# Fitting a nanobody to a DUF3791 domain

The chemical problem at this site is that tyrosine rings and small hydrophobic side chains lie among acidic and other polar groups, on a mostly helical surface. A binder has to cover the greasy parts without leaving buried polar atoms short of partners. The target is a DUF3791 domain-containing protein from Eggerthellaceae, and the binder is a nanobody.

Target sequence: MSEIERRKIDFSVFLLHRLSDRFERPAAHLYRELEPAKVFEGYVIPYYDVLHTLGEEYLVEDVIAYARNRGVML

Starting nanobody: QVQLVESGGGSVQAGGSLRLSCAASGSTISDYYMAWFRQAPGKGREGVAVIYDEPYYLDAVKGRFTISQDNAKNTLYLQMNSLKPEDTAMYYCAAARKSRKHIGLFIDDSYDYWGQGTQVTVSS

Predicted structure:
């Protein structure tokens, strides 16, 4: 695994836990809801260069907006 | 309300370059977050580049594509170099008012104004 791939995975895990805290729901359960909508593979990973530079509050709201746009019930 | 018209699409061989233009009228583009989106046949629409506080790019095009705008000409540009067959898509210019409190930079629902699109076809 390359260093950049590891950073993208670490960032995705960080973000998942922020969402878990925000919605007071277990991270594993949230992941199962987000995965069909490709939230990580279709958004977080492809736009990593931008998303990891955003402030945490803005990042969380942006990813929530993406997920809801894809039909995830959050 | 801003009106957007894209041009500059066409067919090119892999490794080639194209420059897309988006002429805006009805409003000054400096009041908007301006972006390029693309949609390949049978796929969802994806954000390619946006000018926010600085330019941001889809990772897959970073280093090959350059977004810019000329406020004096009220025109947005996308310079596309080292084109690949996977860049084949309809390319759309999009705008969102800067007065909005939150904008998903690469989320199509955040953009209220759209052009009709210009086709880019890259053959191998």
């Amino acid at each position: 695994m390359s260093e950049i791939e590891r950073r993208k995975i670490d960032f995705s895990v960080f973000l998942l836990h922020r969402l878990s805290d925000r919605f007071e729901r277990p991270a594993a359960h949230l992941y199962r809801e987000l995965e069909p909508a490709k939230v990580f593979e279709g958004y977080v990973i492809p736009y990593y260069d931008v998303l990891h530079t955003l402030g945490e509050e803005y990042l969380v709201e942006d990813v929530i907006a993406y997920a809801r746009n894809r039909g995830v019930m959050l | 309300q801003v009106q957007l018209v894209e041009s500059g699409g066409g067919s090119v061989q892999a490794g080639g370059s194209l420059r897309l233009s988006c002429a805006a009228s009805g409003s000054t583009i400096s009041d908007y977050y301006m972006a390029w989106f693309r949609q390949a046949p049978g796929k969802g629409r994806e954000g390619v580049a946006v000018i926010y506080d600085e330019p941001y790019y889809l990772d897959a095009v970073k280093g090959r594509f350059t977004i810019s705008q000329d406020n004096a000409k009220n025109t947005l540009y996308l310079q596309m170099n080292s084109l690949k067959p996977e860049d084949t898509a309809m390319y759309y210019c999009a705008a969102a008012r800067k007065s909005r409190k939150h904008i998903g930079l690469f989320i199509d629902d955040s953009y209220d104004y759209w052009g009709q699109g210009t086709q880019v076809t890259v053959s191998s």

Every structure here is computed, and every verdict on binding comes from a prediction of the interface, not a measurement. Numbering runs sequentially along each chain, with no antibody scheme. Each trial mutates the working design, meaning the best nanobody so far, and is compared with it.

## The CDR3 edge and the CDR2 aspartate

Trial 1 is D109K, in CDR3, where the binder's Asp109 rests against the target's Asn69 and hydrogen-bonds to it. The prediction is that D109K is likely a wash, so the working design stays. Lysine loses the hydrogen bond but keeps the packing, which suggests that neither that bond nor the negative charge matters much.

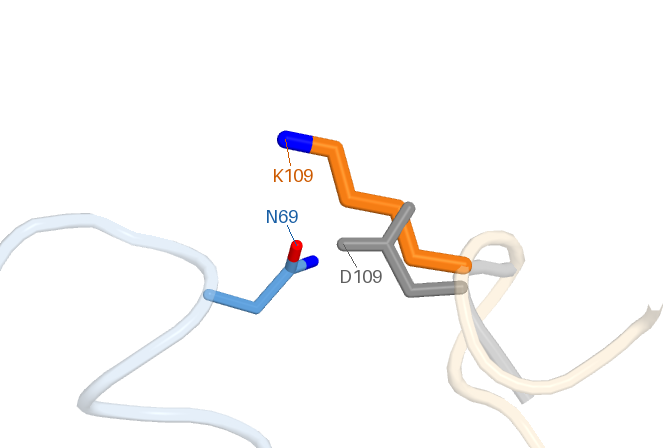
D109K beside the target's Asn69, with the old side chain in gray, the new one in orange and target residues in blue. Here and below, any dashes link polar atoms that lie close in one sampled model; some don't hold up in repeat predictions, and the text doesn't count them.

Trial 2 is D59P, in CDR2. Asp59 forms a salt bridge with the target's Lys8, hydrogen-bonds to the backbone of its Pro46 and Asp49, and packs along that stretch, although Asp49 carries the same charge. The variant is predicted to perform worse than the working design and is dropped. No reliable pose emerges, but proline has neither a carboxylate nor a backbone NH, and either loss could be responsible.

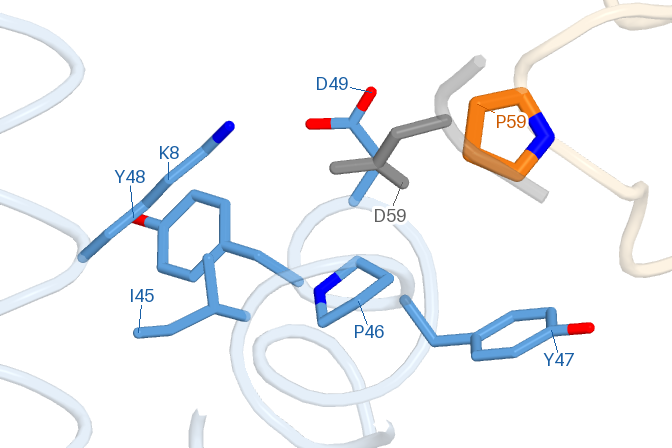
D59P with the target's Lys8 and the stretch from Ile45 to Asp49.

Trial 3 combines G104E and F106I in CDR3. Gly104 only grazes the target's Asp62, while Phe106 lies against its Tyr47 and Val50. Should both be made, recognition is expected to deteriorate, so neither is kept. The model finds no convincing pose. An acid beside Asp62 and the loss of an aromatic ring are both plausible causes.

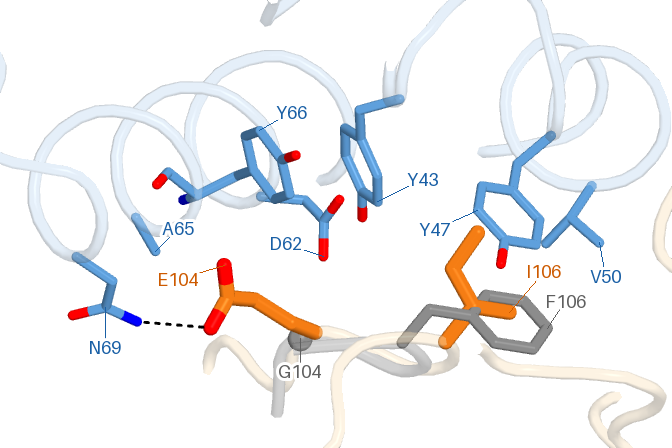
G104E and F106I with target residues including Tyr47, Val50 and Asp62.

Trial 4 pairs D59N, at the aspartate bridging to the target's Lys8, with L105P, at a CDR3 leucine that brushes the target's Val50 and Asp62. Predicted engagement wanes, and the pair is discarded. The pose is again uncertain. Asparagine cannot form a salt bridge and proline restricts the loop, but their effects cannot be separated.

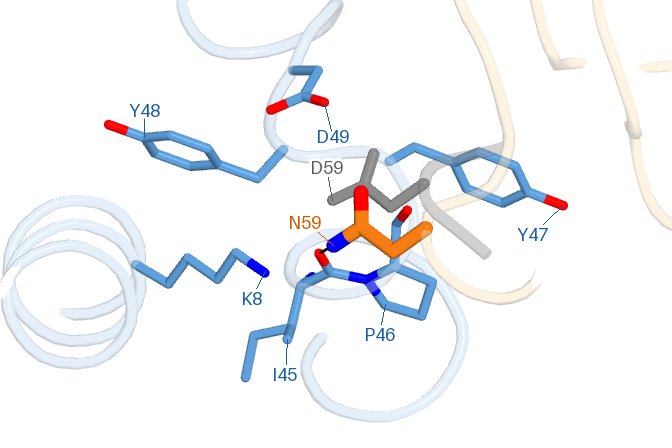
D59N with the target's Lys8 and residues Ile45 to Asp49.

Trial 5, D109E, lengthens the acid that hydrogen-bonds to the target's Asn69. With it in place, modelled binding is about the same, and Asp109 stays. Glutamate keeps both the bond and the packing, while the binder's Ile107 loses contact with Asn69. This position seems to tolerate polar side chains of either charge.

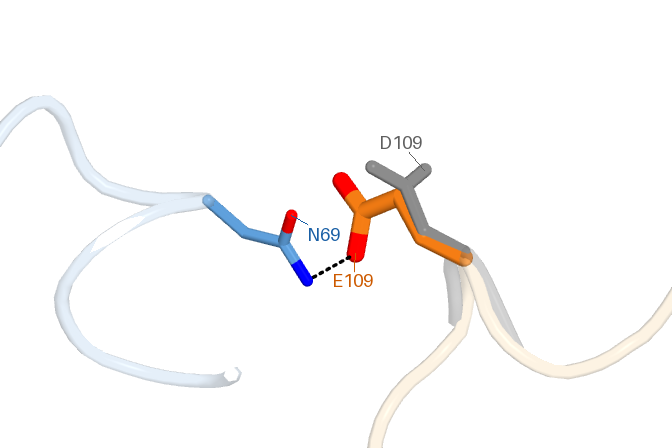
D109E next to the target's Asn69.

## CDR2 at the target's loop, and the flanks of CDR3

Trial 6 is L58H, at a CDR2 leucine that lies against the target's Pro46 and Tyr47. By the prediction, L58H is likely an improvement, and it joins the working design. Histidine touches the same residues, but its neighbours rearrange. The binder's Tyr56 now packs on the target's Asp49, and its Tyr57 makes a backbone hydrogen bond there. Asp59 gives up its Tyr47 contact and its bond to Asp49, but also escapes that residue's negative charge. The gain may come from this reseating of CDR2.

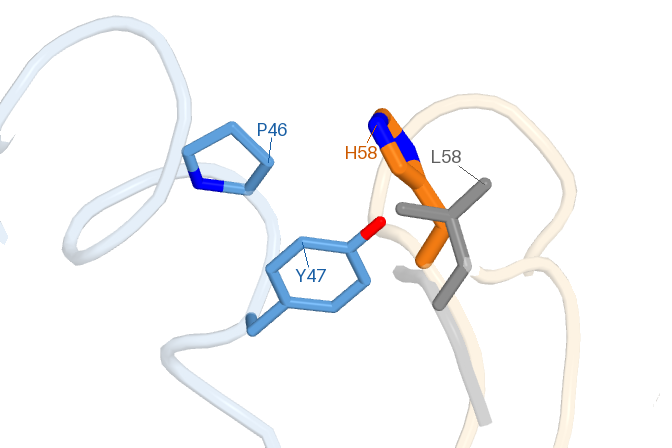
L58H against the target's Pro46 and Tyr47.

Trial 7 combines E54G, at a CDR2 glutamate with no lasting target contact, and D109K, which again replaces the aspartate bonded to the target's Asn69. This variant is predicted to outperform the working design, and both mutations carry forward. Gly54 makes no stable contact either, and Lys109 simply packs on Asn69. D109K was neutral earlier, which hints at E54G, but that mutation is never tested alone. Shedding negative charge near an acidic surface is one possible reason.

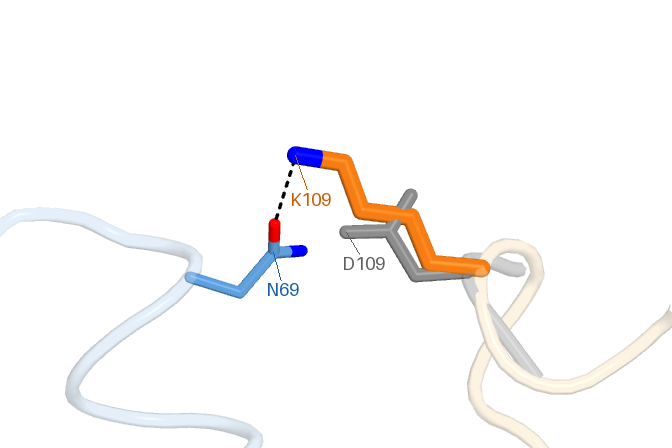
D109K alongside the target's Asn69.

Trial 8 makes H58Y, at the histidine against the target's Pro46 and Tyr47, together with D108Q, at a CDR3 aspartate that just reaches the target's Asn69. Should these be made, predicted recognition deteriorates sharply, so both are rejected. There is no dependable pose. Tyrosine may be too large for the spot, though D108Q could share the blame.

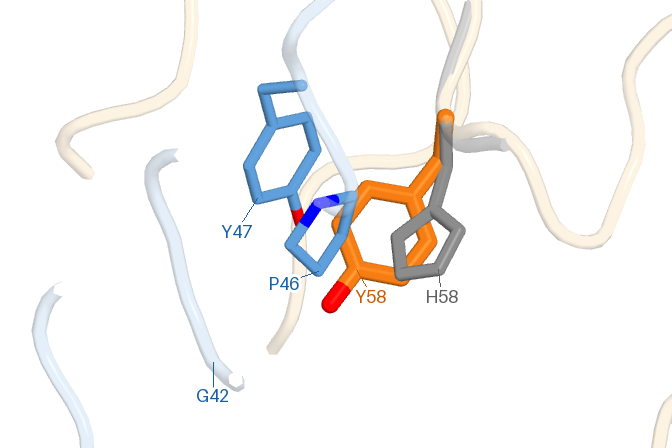
H58Y near the target's Gly42, Pro46 and Tyr47, with the variant laid onto the earlier design's pose.

Trial 9 is I103Y, at a CDR3 isoleucine that makes a backbone hydrogen bond to the target's Tyr58. Modelled engagement falls steeply, and Ile103 stays. The new ring packs on the target's Tyr58 and Glu61, but the hydrogen bond disappears and the pose shifts. The ring probably cannot fit without displacing the loop.

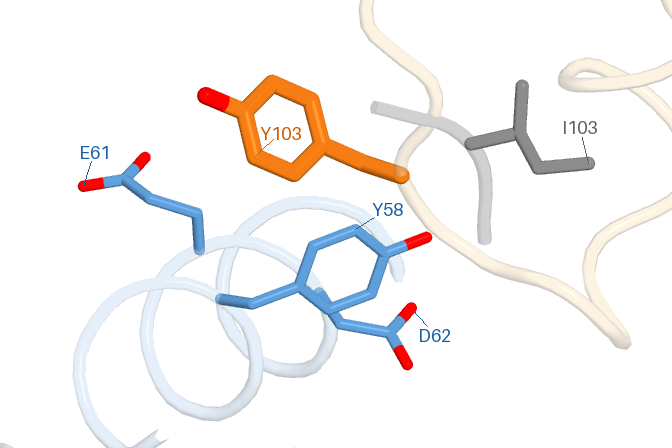
I103Y with the target's Tyr58, Glu61 and Asp62.

Trial 10, D108R, reverses the charge of the aspartate that lightly touches the target's Asn69. With D108R in place, binding is predicted to be weaker, so it is not kept. Arginine finds no steady partner on the target. Losing so slight a contact hardly explains the result, but added positive charge evidently does not help everywhere.

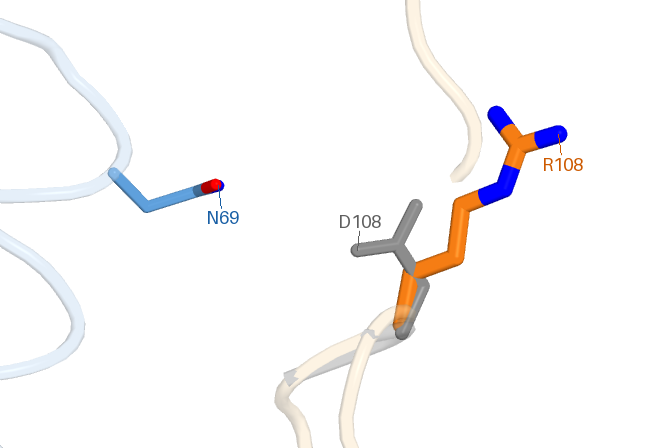
D108R near the target's Asn69.

Trial 11 is S110A, at a CDR3 serine with no persistent target contact. The calculation makes S110A a likely improvement, and it is adopted. Alanine has no such contact either, but the loop changes further along. The backbone hydrogen bond to the target's Tyr58 passes from the binder's Ile103 to His102, and Ile103 packs on the target's Tyr58 and Glu61. The effect is presumably indirect, through the shape of CDR3.

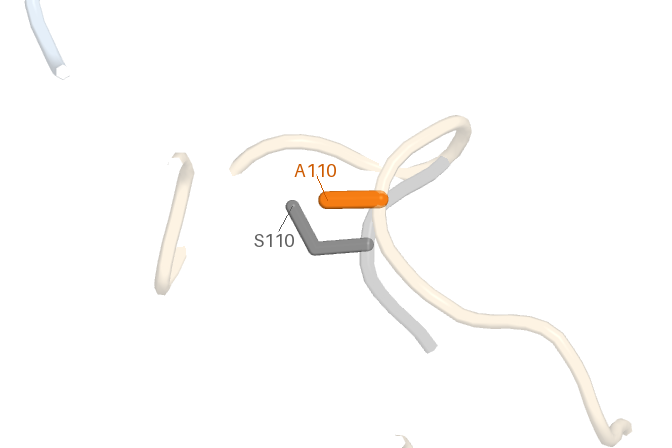
S110A, with no target residue close enough to be drawn.

## CDR2 around the target's Asp49

Trial 12, Y56W, enlarges the CDR2 ring that sits against the target's Asp49 and Val50. The variant is predicted to perform far worse than the working design and is dropped. The nanobody adopts a different pose, with tryptophan on the target's Glu57 and Tyr58. The larger indole may not fit where the tyrosine does.

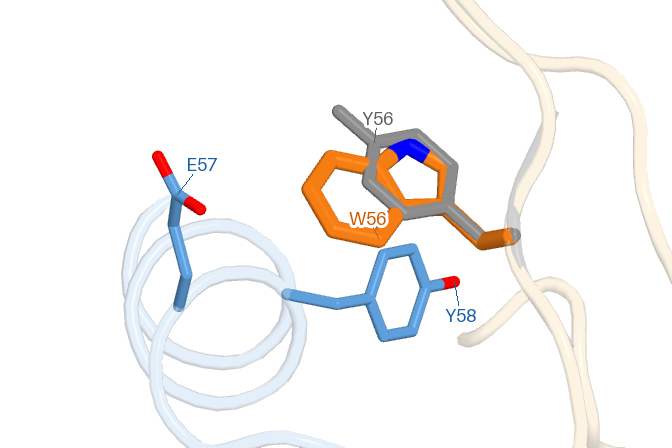
Y56W with the target's Glu57 and Tyr58, the old binder laid onto the new pose.

Trial 13 is D59I. Asp59 still holds the target's Lys8 by a salt bridge and its Pro46 by packing and a backbone hydrogen bond. Should D59I be made, recognition is expected to deteriorate badly, so aspartate stays. Isoleucine ends up on the target's Thr53, pairing backbone to backbone, and the binder's Tyr57 loses its bond to the target's Asp49. Together with the proline and asparagine variants, this suggests that the carboxylate holds CDR2 in position.

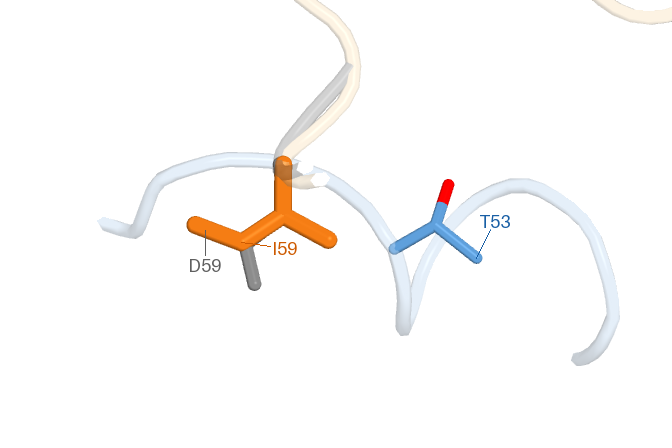
D59I with the target's Thr53, the old binder laid onto the new pose.

## CDR3 against the helices

Trial 14, I107V, trims one carbon from an isoleucine that packs on the target's Tyr43, Ala65 and Tyr66. Predicted engagement intensifies, and valine enters the working design. It keeps both tyrosines and touches Asn69 in place of Ala65. The binder's Phe106 gains packing and a backbone hydrogen bond with the target's Tyr43, and Leu105 reaches the target's Leu54, although Ile103 loses contact with the target's Asp62. The smaller side chain probably lets the loop settle closer.

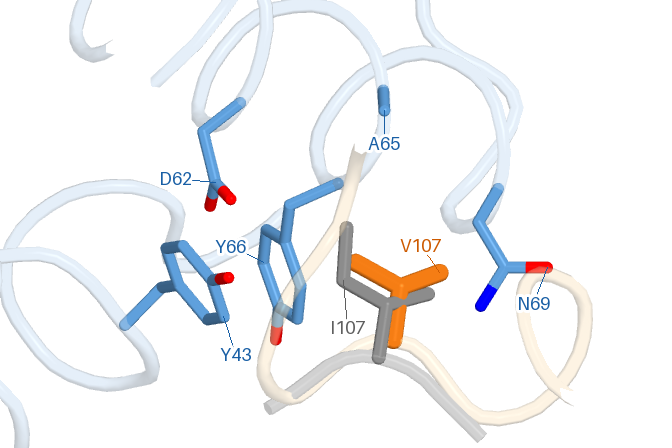
I107V among the target's Tyr43, Asp62, Ala65, Tyr66 and Asn69.

Trial 15 combines D59Y, at the partner of the target's Lys8 and Pro46, with G104S, at a glycine whose backbone now hydrogen-bonds to the target's Asp62. With both in place, computed binding is far weaker, and neither is kept. No trustworthy pose results. The lost salt bridge could be enough, so serine's share is unknown.

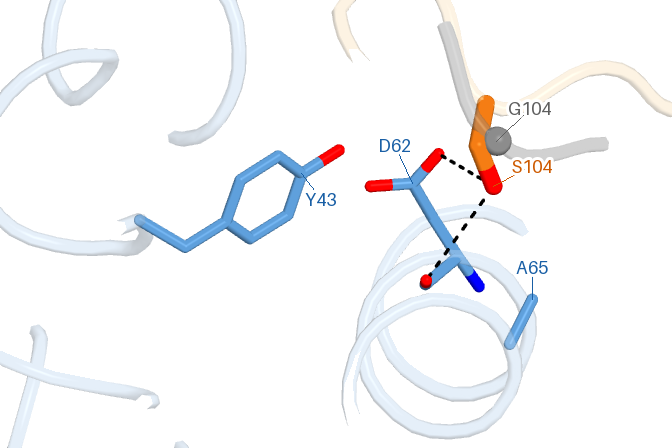
G104S with the target's Tyr43, Asp62 and Ala65.

Trial 16 is G104A alone, adding just a methyl group to the glycine bonded to the target's Asp62. The model marks G104A as a likely major setback, so glycine stays. Alanine touches Asp62 without the hydrogen bond. The binder's Lys101 loses a salt bridge to the target's Glu61, Ile103 comes off the target's Tyr58, and His102 trades its backbone bond there for side-chain contacts. Either there is no room for a side chain, or the loop needs a conformation that favors glycine.

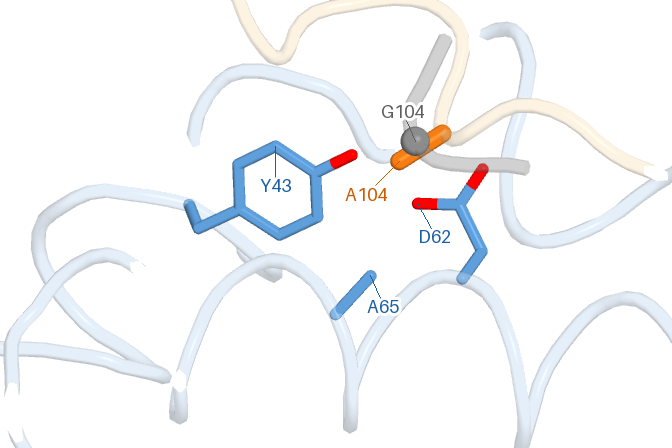
G104A near the target's Tyr43, Asp62 and Ala65.

Trial 17 pairs G104L with L105A. Both old residues make backbone hydrogen bonds to the target's Asp62, and Leu105 also packs on its Val50 and Leu54. The variant is predicted to perform far worse and is discarded. Leu104 only rests on Asp62, Ala105 keeps only Val50, and the binder's residues 101 to 103 lose the same interactions as with G104A. That resemblance suggests crowding at 104, though the shortened leucine may contribute.

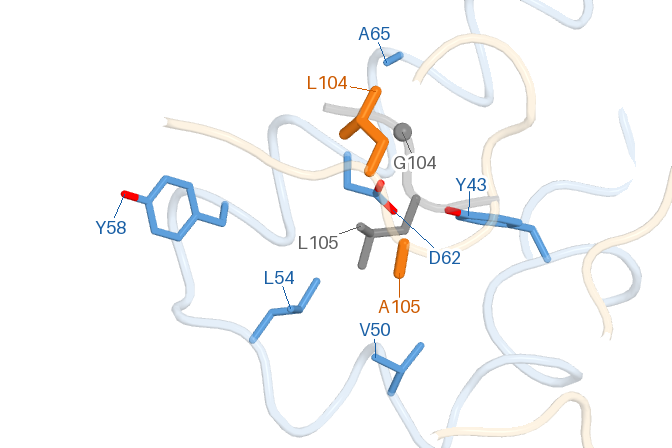
G104L and L105A with target residues including Val50, Leu54, Tyr58 and Asp62.

Trial 18 is H102I, at the histidine that makes a backbone hydrogen bond to the target's Tyr58. Should it be made, modelled recognition deteriorates severely, so His102 stays. With no reliable pose, the contacts offer no explanation. A beta-branched side chain might disfavor the backbone shape this bond needs.

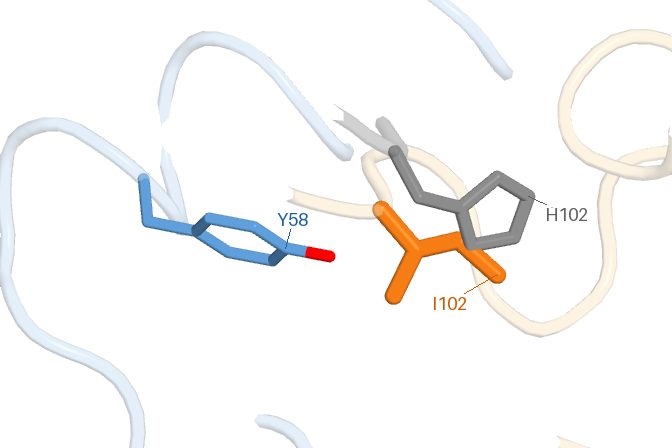
H102I beside the target's Tyr58.

## The rim at Tyr47 and Asn69 of the target

Trial 19 combines H58A, at the histidine against the target's Pro46 and Tyr47, with K109N, at the lysine resting on its Asn69. Predicted engagement intensifies, and both are kept. Ala58 touches only Tyr47, while the binder's Asp59 regains that ring and hydrogen-bonds to the backbone of the target's Tyr48 and Asp49. Asn109 restores a hydrogen bond to Asn69. Alanine may give Asp59 room to settle, but neither mutation can be credited alone.

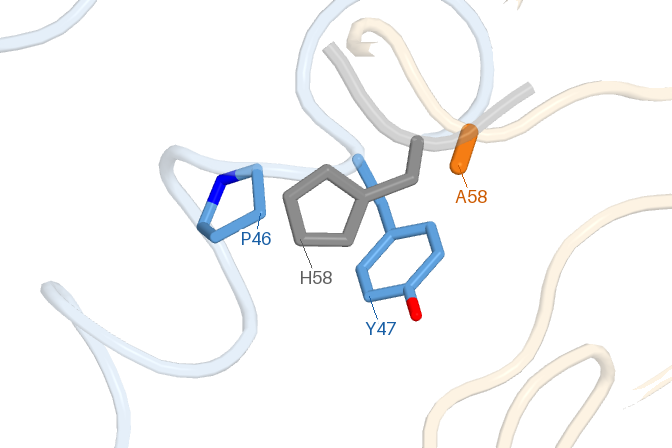
H58A next to the target's Pro46 and Tyr47.

## The whole interface

The design from trial 19 is the best overall, carrying E54G, L58A, I107V, D109N and S110A. It is predicted to bind far better than the starting nanobody, and its modelled interface is confident.

Final nanobody: QVQLVESGGGSVQAGGSLRLSCAASGSTISDYYMAWFRQAPGKGREGVAVIYDGPYYADAVKGRFTISQDNAKNTLYLQMNSLKPEDTAMYYCAAARKSRKHIGLFVDNAYDYWGQGTQVTVSS

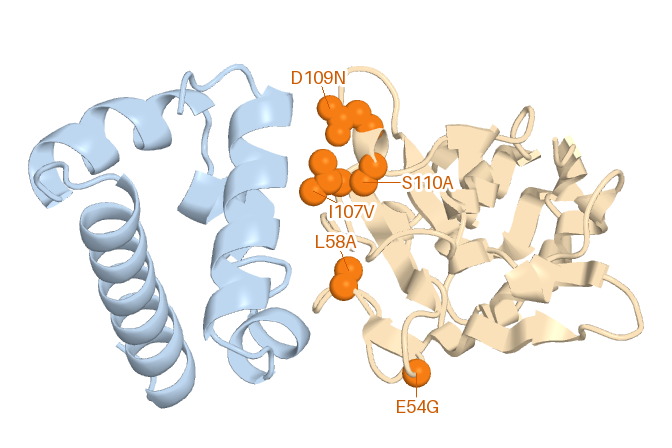
The final complex, with the target in pale blue, the binder in pale orange and the side chains that differ from the start as orange spheres.

## What this target wants

In CDR2, the predictions favor an aspartate at 59, paired with the target's Lys8 and bonded to the backbone around its Pro46 to Asp49. Every variant that replaces it fares worse. They also favor tyrosine over tryptophan at 56, against the target's Val50, and alanine or histidine at 58. The framework's Gly47 and Lys62, never mutated here, support this patch through the target's Tyr47 and Asp49.

In CDR3, they favor a close-fitting loop whose backbone bonds to the target's Tyr58, Asp62 and Tyr43. That means histidine at 102, isoleucine over tyrosine at 103, glycine at 104 and the compact valine at 107. Leu105 and Phe106 supply hydrophobic packing, although neither is tested alone. At the edge, 109 accepts various polar residues, 108 prefers aspartate to arginine, and alanine at 110 appears to help indirectly.

The things to avoid, on these predictions, are losing the acid at 59, adding any side chain at 104, and putting larger rings where the fit is already close.